# Mutating a minibinder against a DUF2116 zinc-ribbon protein

The target was a DUF2116 family Zn-ribbon domain-containing protein from a Flavobacteriaceae bacterium, possibly one domain of the full protein.

Target sequence: MIQFCVQCEQELRGRIDKRFCSDSCRTQYHNEANRTRNQRFNHFHRQLKRNYAILKTFVRKGKSKVHLRELWLLGFDSTKVTGVKLAKTEKIIFELYDLTYRISDKNQIEFEKTSLTKSQLWPSNYSKKI

Starting minibinder, 88 residues: MSLKEILIQMIRNIVDTGGAYFGININVLITIVEKLLNNGSGEDLAEELLDALRQLEREAVDEEEREYFREKREQLERIYREARRRRQ

This is the structural model for those sequences.
């Protein structure tokens, strides 16, 4: 029985269970199987970076609260965060890299005090402490 | 956009990334839904998360991933079924 490389379709020699002619073909095959997933992930990752840059401008100005409408006008997408957790008070806490915040009934992002303290630029802001 | 609508869209974002959405833990979402259901709300979120898990299970790239999403779907189904029983 003649076997062919799954990726490039060249004839294979050797063991009957050999599937790829090279590590390159094996890697390419797996990369292509996940291509759509990677494209969707990269799209969301770009929006995450934009959201972070937007929120950091308000945090650096010392704002503890910002209305979602202000953020949306700047291109903020409130559906994209790096994490979600449930506080002991059963409030939903959103995480966006090193920022943590909640969304109030008044449609405001309210930064958690930890985000404001950890984001302060006085000399303890070394990467290992984040 | 309300907090519920944001959470629903976040669930849909998980589907769009094949479960690889950066930092969102399906276990946390299940816990949030469980808490809401125990408080008499959250049926819309539960149904959306179940639909998402079903789709992730169908589209899984290998058996390990399929088994993971199956286990999470079955877990959420038990939680939802129990919550509905308590309301009767």
């Amino acid at each position: 029985m003649i076997q062919f490389c799954v990726q490039c379709e060249q004839e294979l020699r050797g063991r009957i269970d050999k599937r790829f002619c090279s590590d390159s073909c094996r890697t390419q095959y797996h990369n292509e199987a996940n291509r759509t997933r990677n494209q969707r992930f990269n799209h969301f990752h770009r929006q995450l970076k934009r959201n972070y840059a937007i929120l950091k401008t308000f945090v650096r100005k010392g704002k503890s609260k910002v209305h979602l409408r202000e953020l949306w006008l700047l291109g903020f997408d409130s559906t994209k965060v790096t994490g979600v957790k449930l506080a002991k008070t059963e409030k939903i806490i959103f995480e966006l890299y090193d920022l943590t915040y909640r969304i109030s009934d008044k449609n405001q992002i309210e930064f958690e005090k930890t985000s404001l303290t950890k984001s302060q630029l006085w000399p303890s802001n070394y990467s290992k402490k984040i | 956009m309300s907090l519920k609508e944001i959470l629903i869209q976040m669930i849909r974002n998980i589907v769009d990334t094949g479960g690889a959405y950066f930092g969102i833990n399906i276990n946390v979402l299940i816990t949030i839904v469980e808490k809401l259901l125990n408080n008499g709300s959250g049926e819309d979120l539960a149904e959306e998360l179940l639909d998402a898990l079903r789709q992730l299970e169908r589209e899984a790239v290998d058996e390990e991933e399929r088994e993971y999403f199956r286990e999470k779907r079955e877990q959420l189904e038990r939680i939802y079924r129990e919550a509905r029983r308590r309301r009767q």

The site on the target included a helix bearing Arg37, Arg40, Phe41 and Phe44, a loop from Ser78 to Val81, and strands carrying Val84, Leu86, Ile92 and Phe94. The binder met it mainly through its first two helices. All structures here were computed rather than measured, so every effect on binding is a prediction too.

## Design 1: N13H, Y21H, K35L

Binder Asn13 and Tyr21 hydrogen-bonded to the target backbone at Thr79 and Val81, respectively, while Lys35 lay against target Leu86 and Glu90. The mutations reduced predicted binding. His13 bonded to target Thr79 and Lys80, and Leu35 kept the packing, but His21 had no steady partner. Disturbed backbone bonding may have contributed. The start remained the running best.

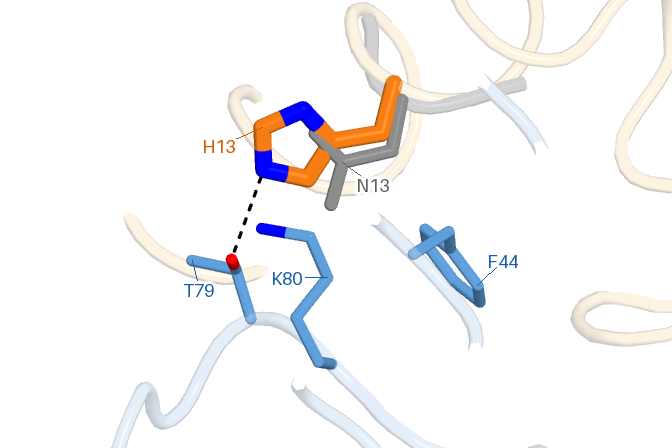
N13H beside target Phe44, Thr79 and Lys80, with the old side chain gray, the new orange and target residues blue. Dashes in these pictures mark polar contacts in a single prediction; a bond that most other predictions lack is treated as absent in the text.

## Design 2: L7R, F22V, E65Q

Binder Leu7 rested on target Phe94, Phe22 grazed target Thr82, and Glu65 formed a salt bridge with target Arg37. By the model, this design was far less likely to bind. It could not be placed reliably, though a charge facing a hydrophobic patch and a lost salt bridge were plausible causes.

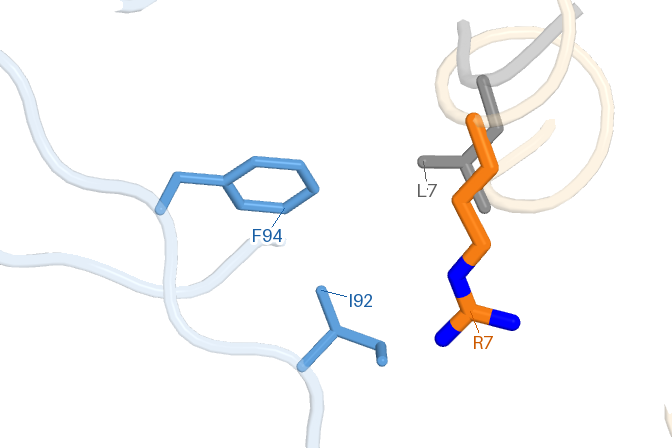
L7R with target Ile92 and Phe94.

## Design 3: I6M, L7F, I32F

Binder Ile6 touched target Ser78, while Leu7 and Ile32 covered target Phe94, Leu86 and Ile92. Predicted binding fell sharply. Met6 reached more partners, Phe7 shifted to target Val84 and Ile92, and Phe32 kept the same neighbors. The contacts did not explain the loss, although the rings may have fitted poorly.

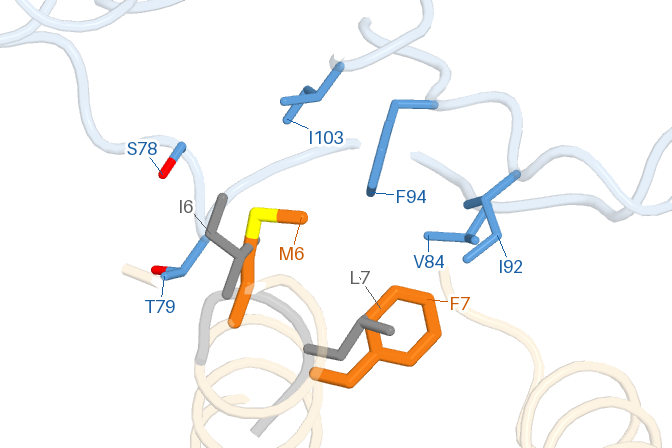
I6M and L7F near target Ser78, Val84, Ile92 and Phe94.

## Design 4: M1T, G18E

Binder Met1 leaned on target Trp72 and Thr79, and the backbone of Gly18, in a loop, bonded to target Arg37. Predicted binding was essentially unchanged, and neither mutation was kept. Glu18 formed salt bridges with target Arg37 and Arg40, perhaps offset by Thr1 losing contact.

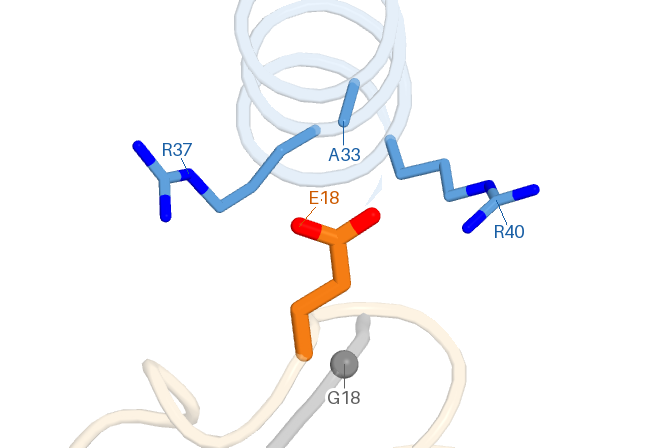
G18E with target Ala33, Arg37 and Arg40.

## Design 5: T17V, I24Y

Thr17, in the binder's first helix, touched target Phe44, and Ile24, in the second, touched target Val84. The pair was predicted to boost binding, and this design became the running best. Val17 nestled against target Arg40, Phe41 and Phe44, whereas Tyr24 only skimmed the strands. Replacing a hydroxyl with a methyl probably suited the aromatic patch, though neither mutation was tested alone.

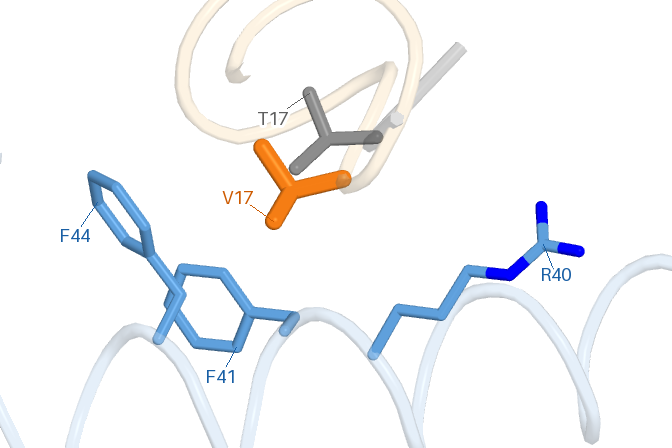
T17V with target Arg40, Phe41 and Phe44.

## Design 6: N13R, T31V, I32L

Binder Asn13 bonded to target Thr79, Thr31 brushed target Leu86, and Ile32 sat on target Val84 and Ile92. The variant was predicted to bind much more weakly. Val31 lost contact, and Leu32 met target Leu86 and Ile92. Arg13 gave up the hydrogen bond and approached target Lys80, suggesting charge repulsion.

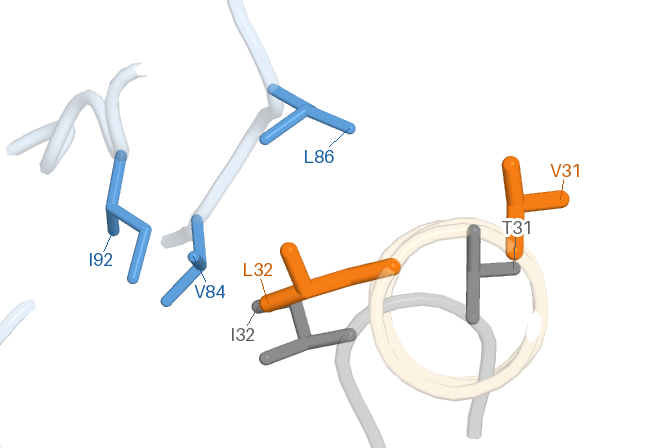
I32L and T31V with target Val84, Leu86 and Ile92.

## Design 7: M1F, A20F, V61D

Binder Met1 touched target Thr79, Ala20 had no steady partner, and Val61 grazed target His30 and Arg37. Predicted binding was reduced. Phe1 found target Trp72 and Phe20 found target Phe41, while Asp61 made no lasting contact. These contacts offered no clear explanation.

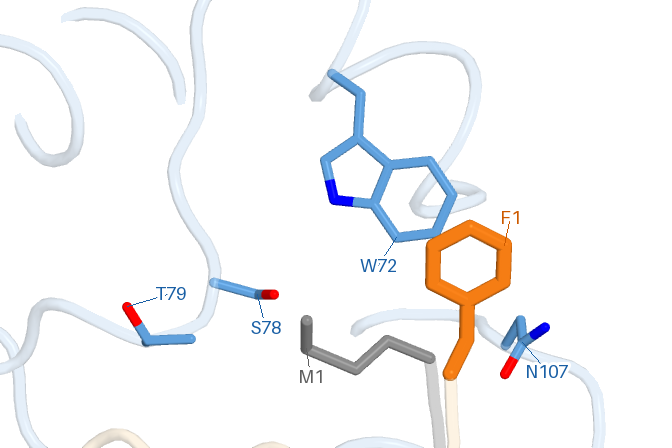
M1F near target Trp72, Ser78 and Thr79.

## Design 8: Q9G, Y21F, Y24E

Binder Gln9 lay against target Thr79, Tyr21 touched target Phe44 and bonded to the target's Val81 backbone, and Tyr24 skimmed the strands. Predicted binding improved, and all three mutations were carried forward. None of the new residues made firm contact, but binder Asn25 gained a bond to the backbone of target Thr82, and Asn13 settled against target Lys80. The benefit may therefore have been indirect.

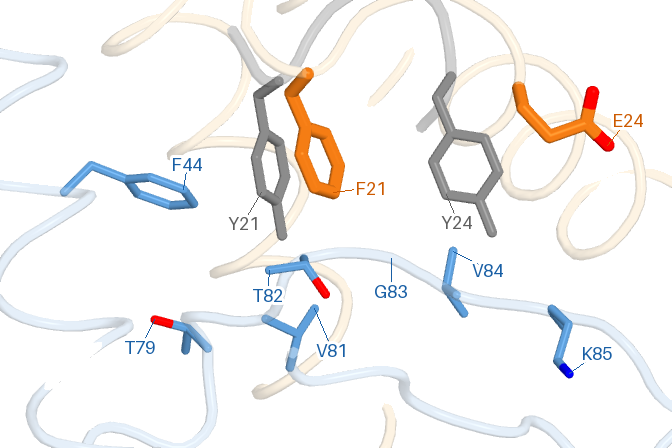
Y21F and Y24E near target Phe44, Val81, Thr82 and Val84.

## Design 9: M10I, I32V, V61L

Binder Met10 sat among target Thr79, Val81, Val84 and Phe94. Ile32 covered target Leu86 and Ile92, and Val61 brushed target Arg37. Predicted binding held level, leaving the running best in place. Ile10 kept methionine's partners, Val32 lost target Leu86, and Leu61 reached target Ala33 and Arg37. These hydrophobic exchanges seemed tolerated as a group.

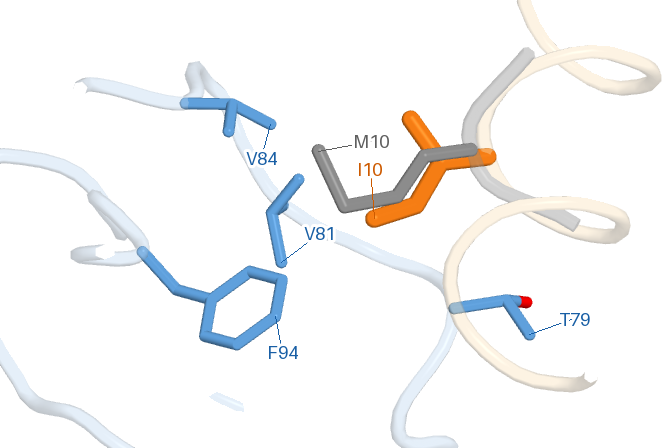
M10I among target Thr79, Val81, Val84 and Phe94.

## Design 10: M10A, D16E, K35D

Binder Met10 occupied that same pocket, Asp16 contacted target Arg40, and Lys35 formed a salt bridge with target Glu90. The mutations were predicted to diminish binding greatly. Glu16 preserved its contacts, but Ala10 barely reached target Thr79, and Asp35 lost the bridge. An emptied pocket and an acid near target Glu90 were both possible costs.

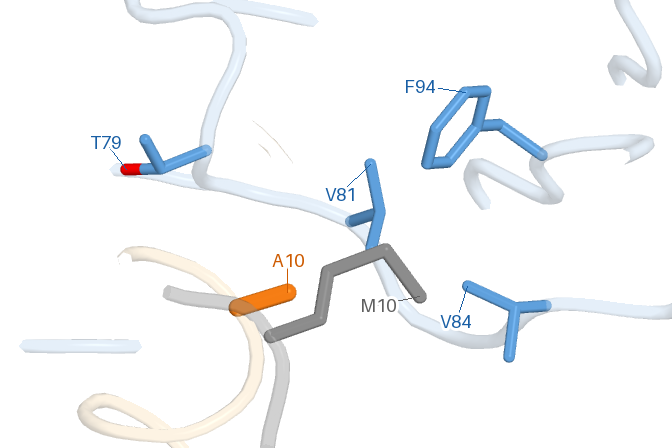
M10A among target Thr79, Val81, Val84 and Phe94.

## Design 11: L7D, N25T, K35I

Binder Leu7 touched target Phe94, Asn25 bonded to the target backbone at Thr82 and Val84, and Lys35 paired with target Glu90. Binding became far less likely, by the model, and no dependable arrangement emerged. Aspartate probably suited the hydrophobic patch poorly, and threonine lacked the amide that could bridge the backbone groups.

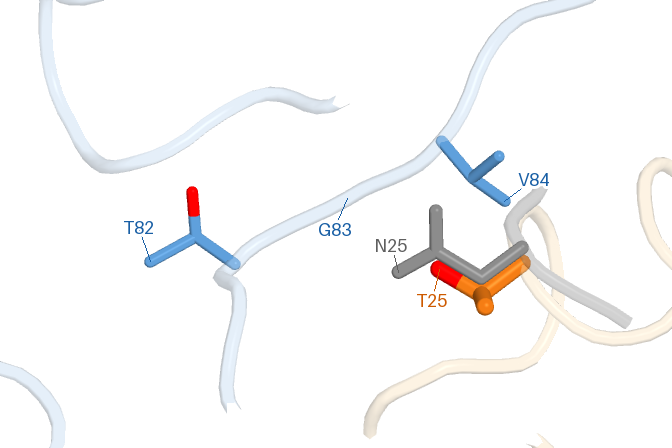
N25T, laid onto the earlier design's pose, with target Thr82, Gly83 and Val84.

## Design 12: I6L, D16A, N25Q

Binder Ile6 contacted target Ser78, Phe94 and Ile103, Asp16 met target Arg40, and Asn25 held the target's strand backbone. Predicted binding stayed about the same, and the design was set aside. Leu6 retained target Ser78 and Phe94, while Ala16 nearly lost contact. Gln25 still bonded to target Thr82, suggesting that either amide could serve.

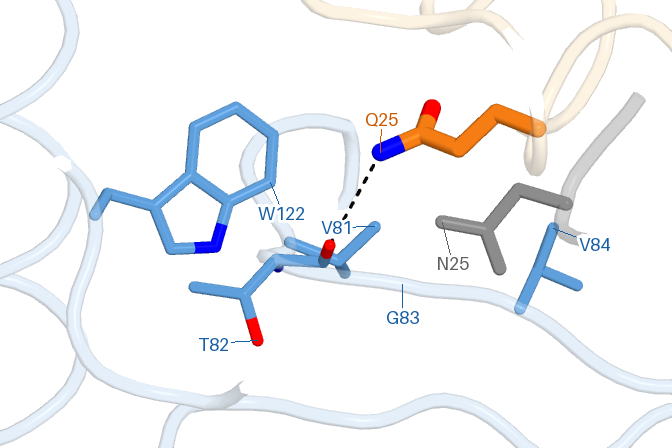
N25Q near target Thr82, Gly83 and Val84.

## Design 13: T31V, K35A

Binder Thr31 grazed target Leu86, and Lys35 contacted target Leu86 and Glu90. Predicted binding hardly moved, so the running best stood. Val31 met target Trp122 and Ser124. Ala35 lost the salt bridge, while binder Asn39 gained a hydrogen bond to target Glu90. The bridge thus appeared replaceable.

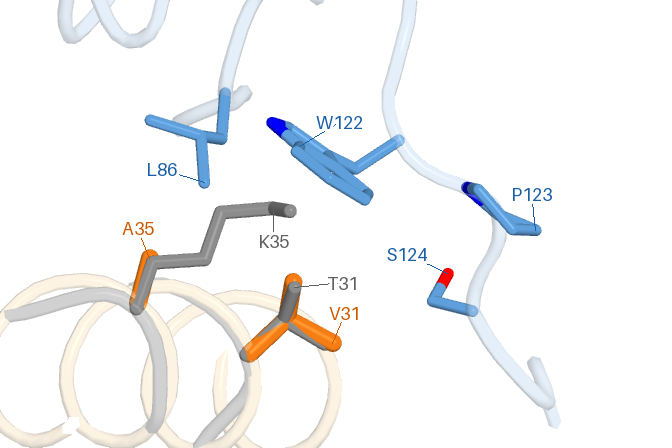
T31V and K35A near target Leu86, Trp122 and Ser124, with the old binder laid onto the new pose.

## Design 14: M1H, L7K, K35R

Binder Met1, Leu7 and Lys35 contacted target Trp72, Phe94 and Glu90, respectively. Predicted binding dropped steeply. His1 kept its partner, but Lys7 moved to target Ile92 and Arg35 lost the salt bridge. Since design 13 had tolerated losing that bridge, replacing Leu7 was the likelier cause.

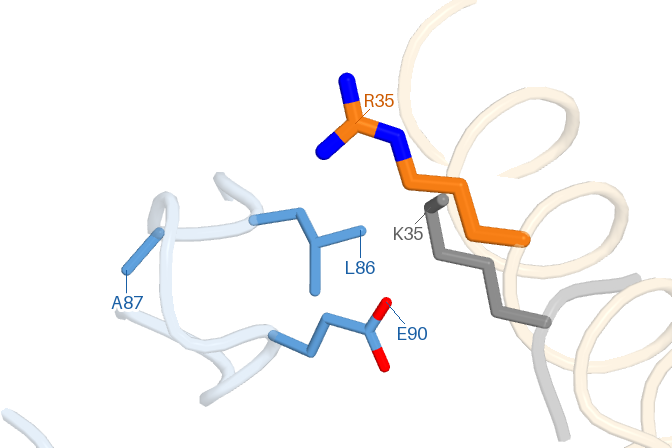
K35R with target Leu86, Ala87 and Glu90.

## Design 15: M10I, D16H, V28G

Binder Met10 filled its pocket, Asp16 bonded through its backbone to target Arg40, and Val28 rested on target Val84 and Lys85. This design was predicted to bind more tightly and became the running best. Ile10 kept most pocket contacts, and His16 lay against target Arg40 without the bond. Gly28 scarcely touched the strand, but binder Thr31 and Ile32 gained packing on target Leu86 and Lys85. The second helix may have settled closer, though no mutation could be credited alone.

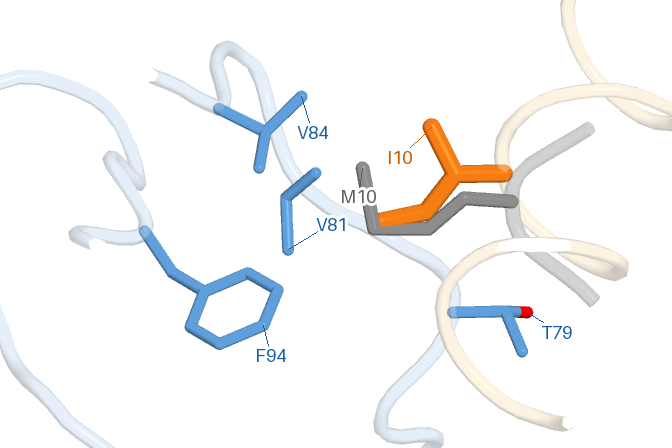
M10I with target Thr79, Val81, Val84 and Phe94.

## Design 16: I10M, F21Y, N25Q

Binder Ile10 touched target Thr79, Val81 and Phe94, Phe21 touched target Phe41, and Asn25 bonded to target Thr82 and Val84. With predicted binding about unchanged, the mutations were not adopted. Met10 regained target Val84, Tyr21 bonded to target Asn38, and Gln25 switched to the target's Val81 backbone. Binder Glu24 neared target Glu95, possibly offsetting any gain.

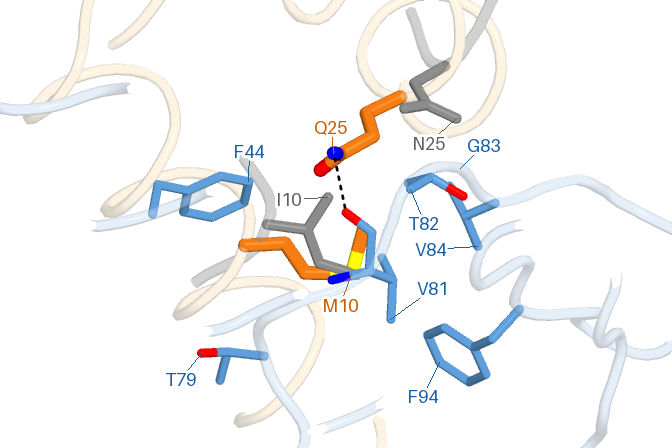
N25Q and I10M near target Val81, Thr82, Val84 and Phe94.

## Design 17: V17K, F21W

Binder Val17 contacted target Phe41 and Phe44, and Phe21 shared the first of those rings. The model predicted weaker binding. Lys17 kept only target Phe44, and Trp21 had no steady partner, so uncovering target Phe41 probably contributed.

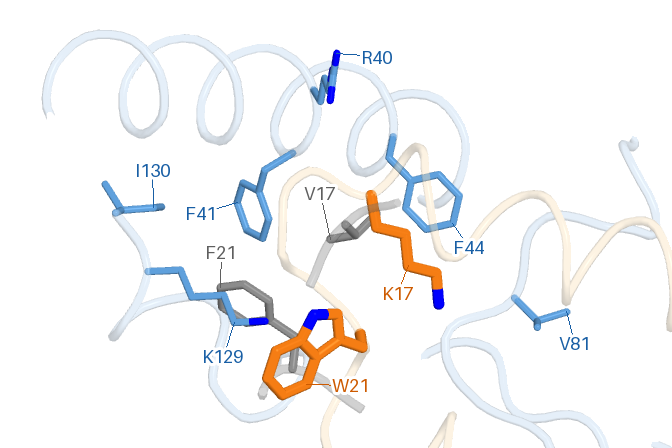
V17K and F21W near target Arg40, Phe41 and Phe44.

## The final design and the target's preferences

Design 15 was the overall best, with a confidently modeled interface and predicted binding far better than the start. It carried Q9G, M10I, D16H, T17V, Y21F, I24E and V28G, accumulated through designs 5, 8 and 15.

Final sequence: MSLKEILIGIIRNIVHVGGAFFGENINGLITIVEKLLNNGSGEDLAEELLDALRQLEREAVDEEEREYFREKREQLERIYREARRRRQ

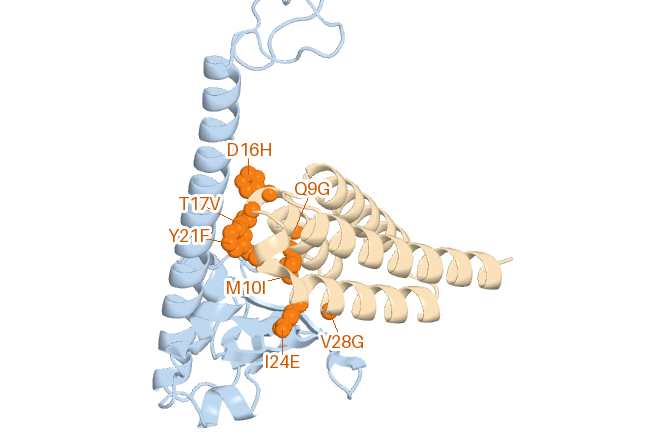
The final complex, with the target pale blue, the binder pale orange and side chains that differ from the start as orange spheres.

Because mutations came in groups, each positional preference remained an inference. The predictions favored aliphatic side chains over the target's strands: leucine at binder position 7, isoleucine or methionine at 10, and isoleucine or valine at 32. Binder Val17 and Phe21 suited the aromatic patch on the target's helix. Between these surfaces, the predictions favored amides that could bond to the target backbone, with asparagine at binder position 13 and asparagine or glutamine at 25.

Extra contacts and salt bridges did not reliably improve predicted binding. The changes to avoid, by the model, were replacing binder Leu7 with a charged or aromatic residue, shrinking position 10 to alanine, and placing positive charge at 13 or 17.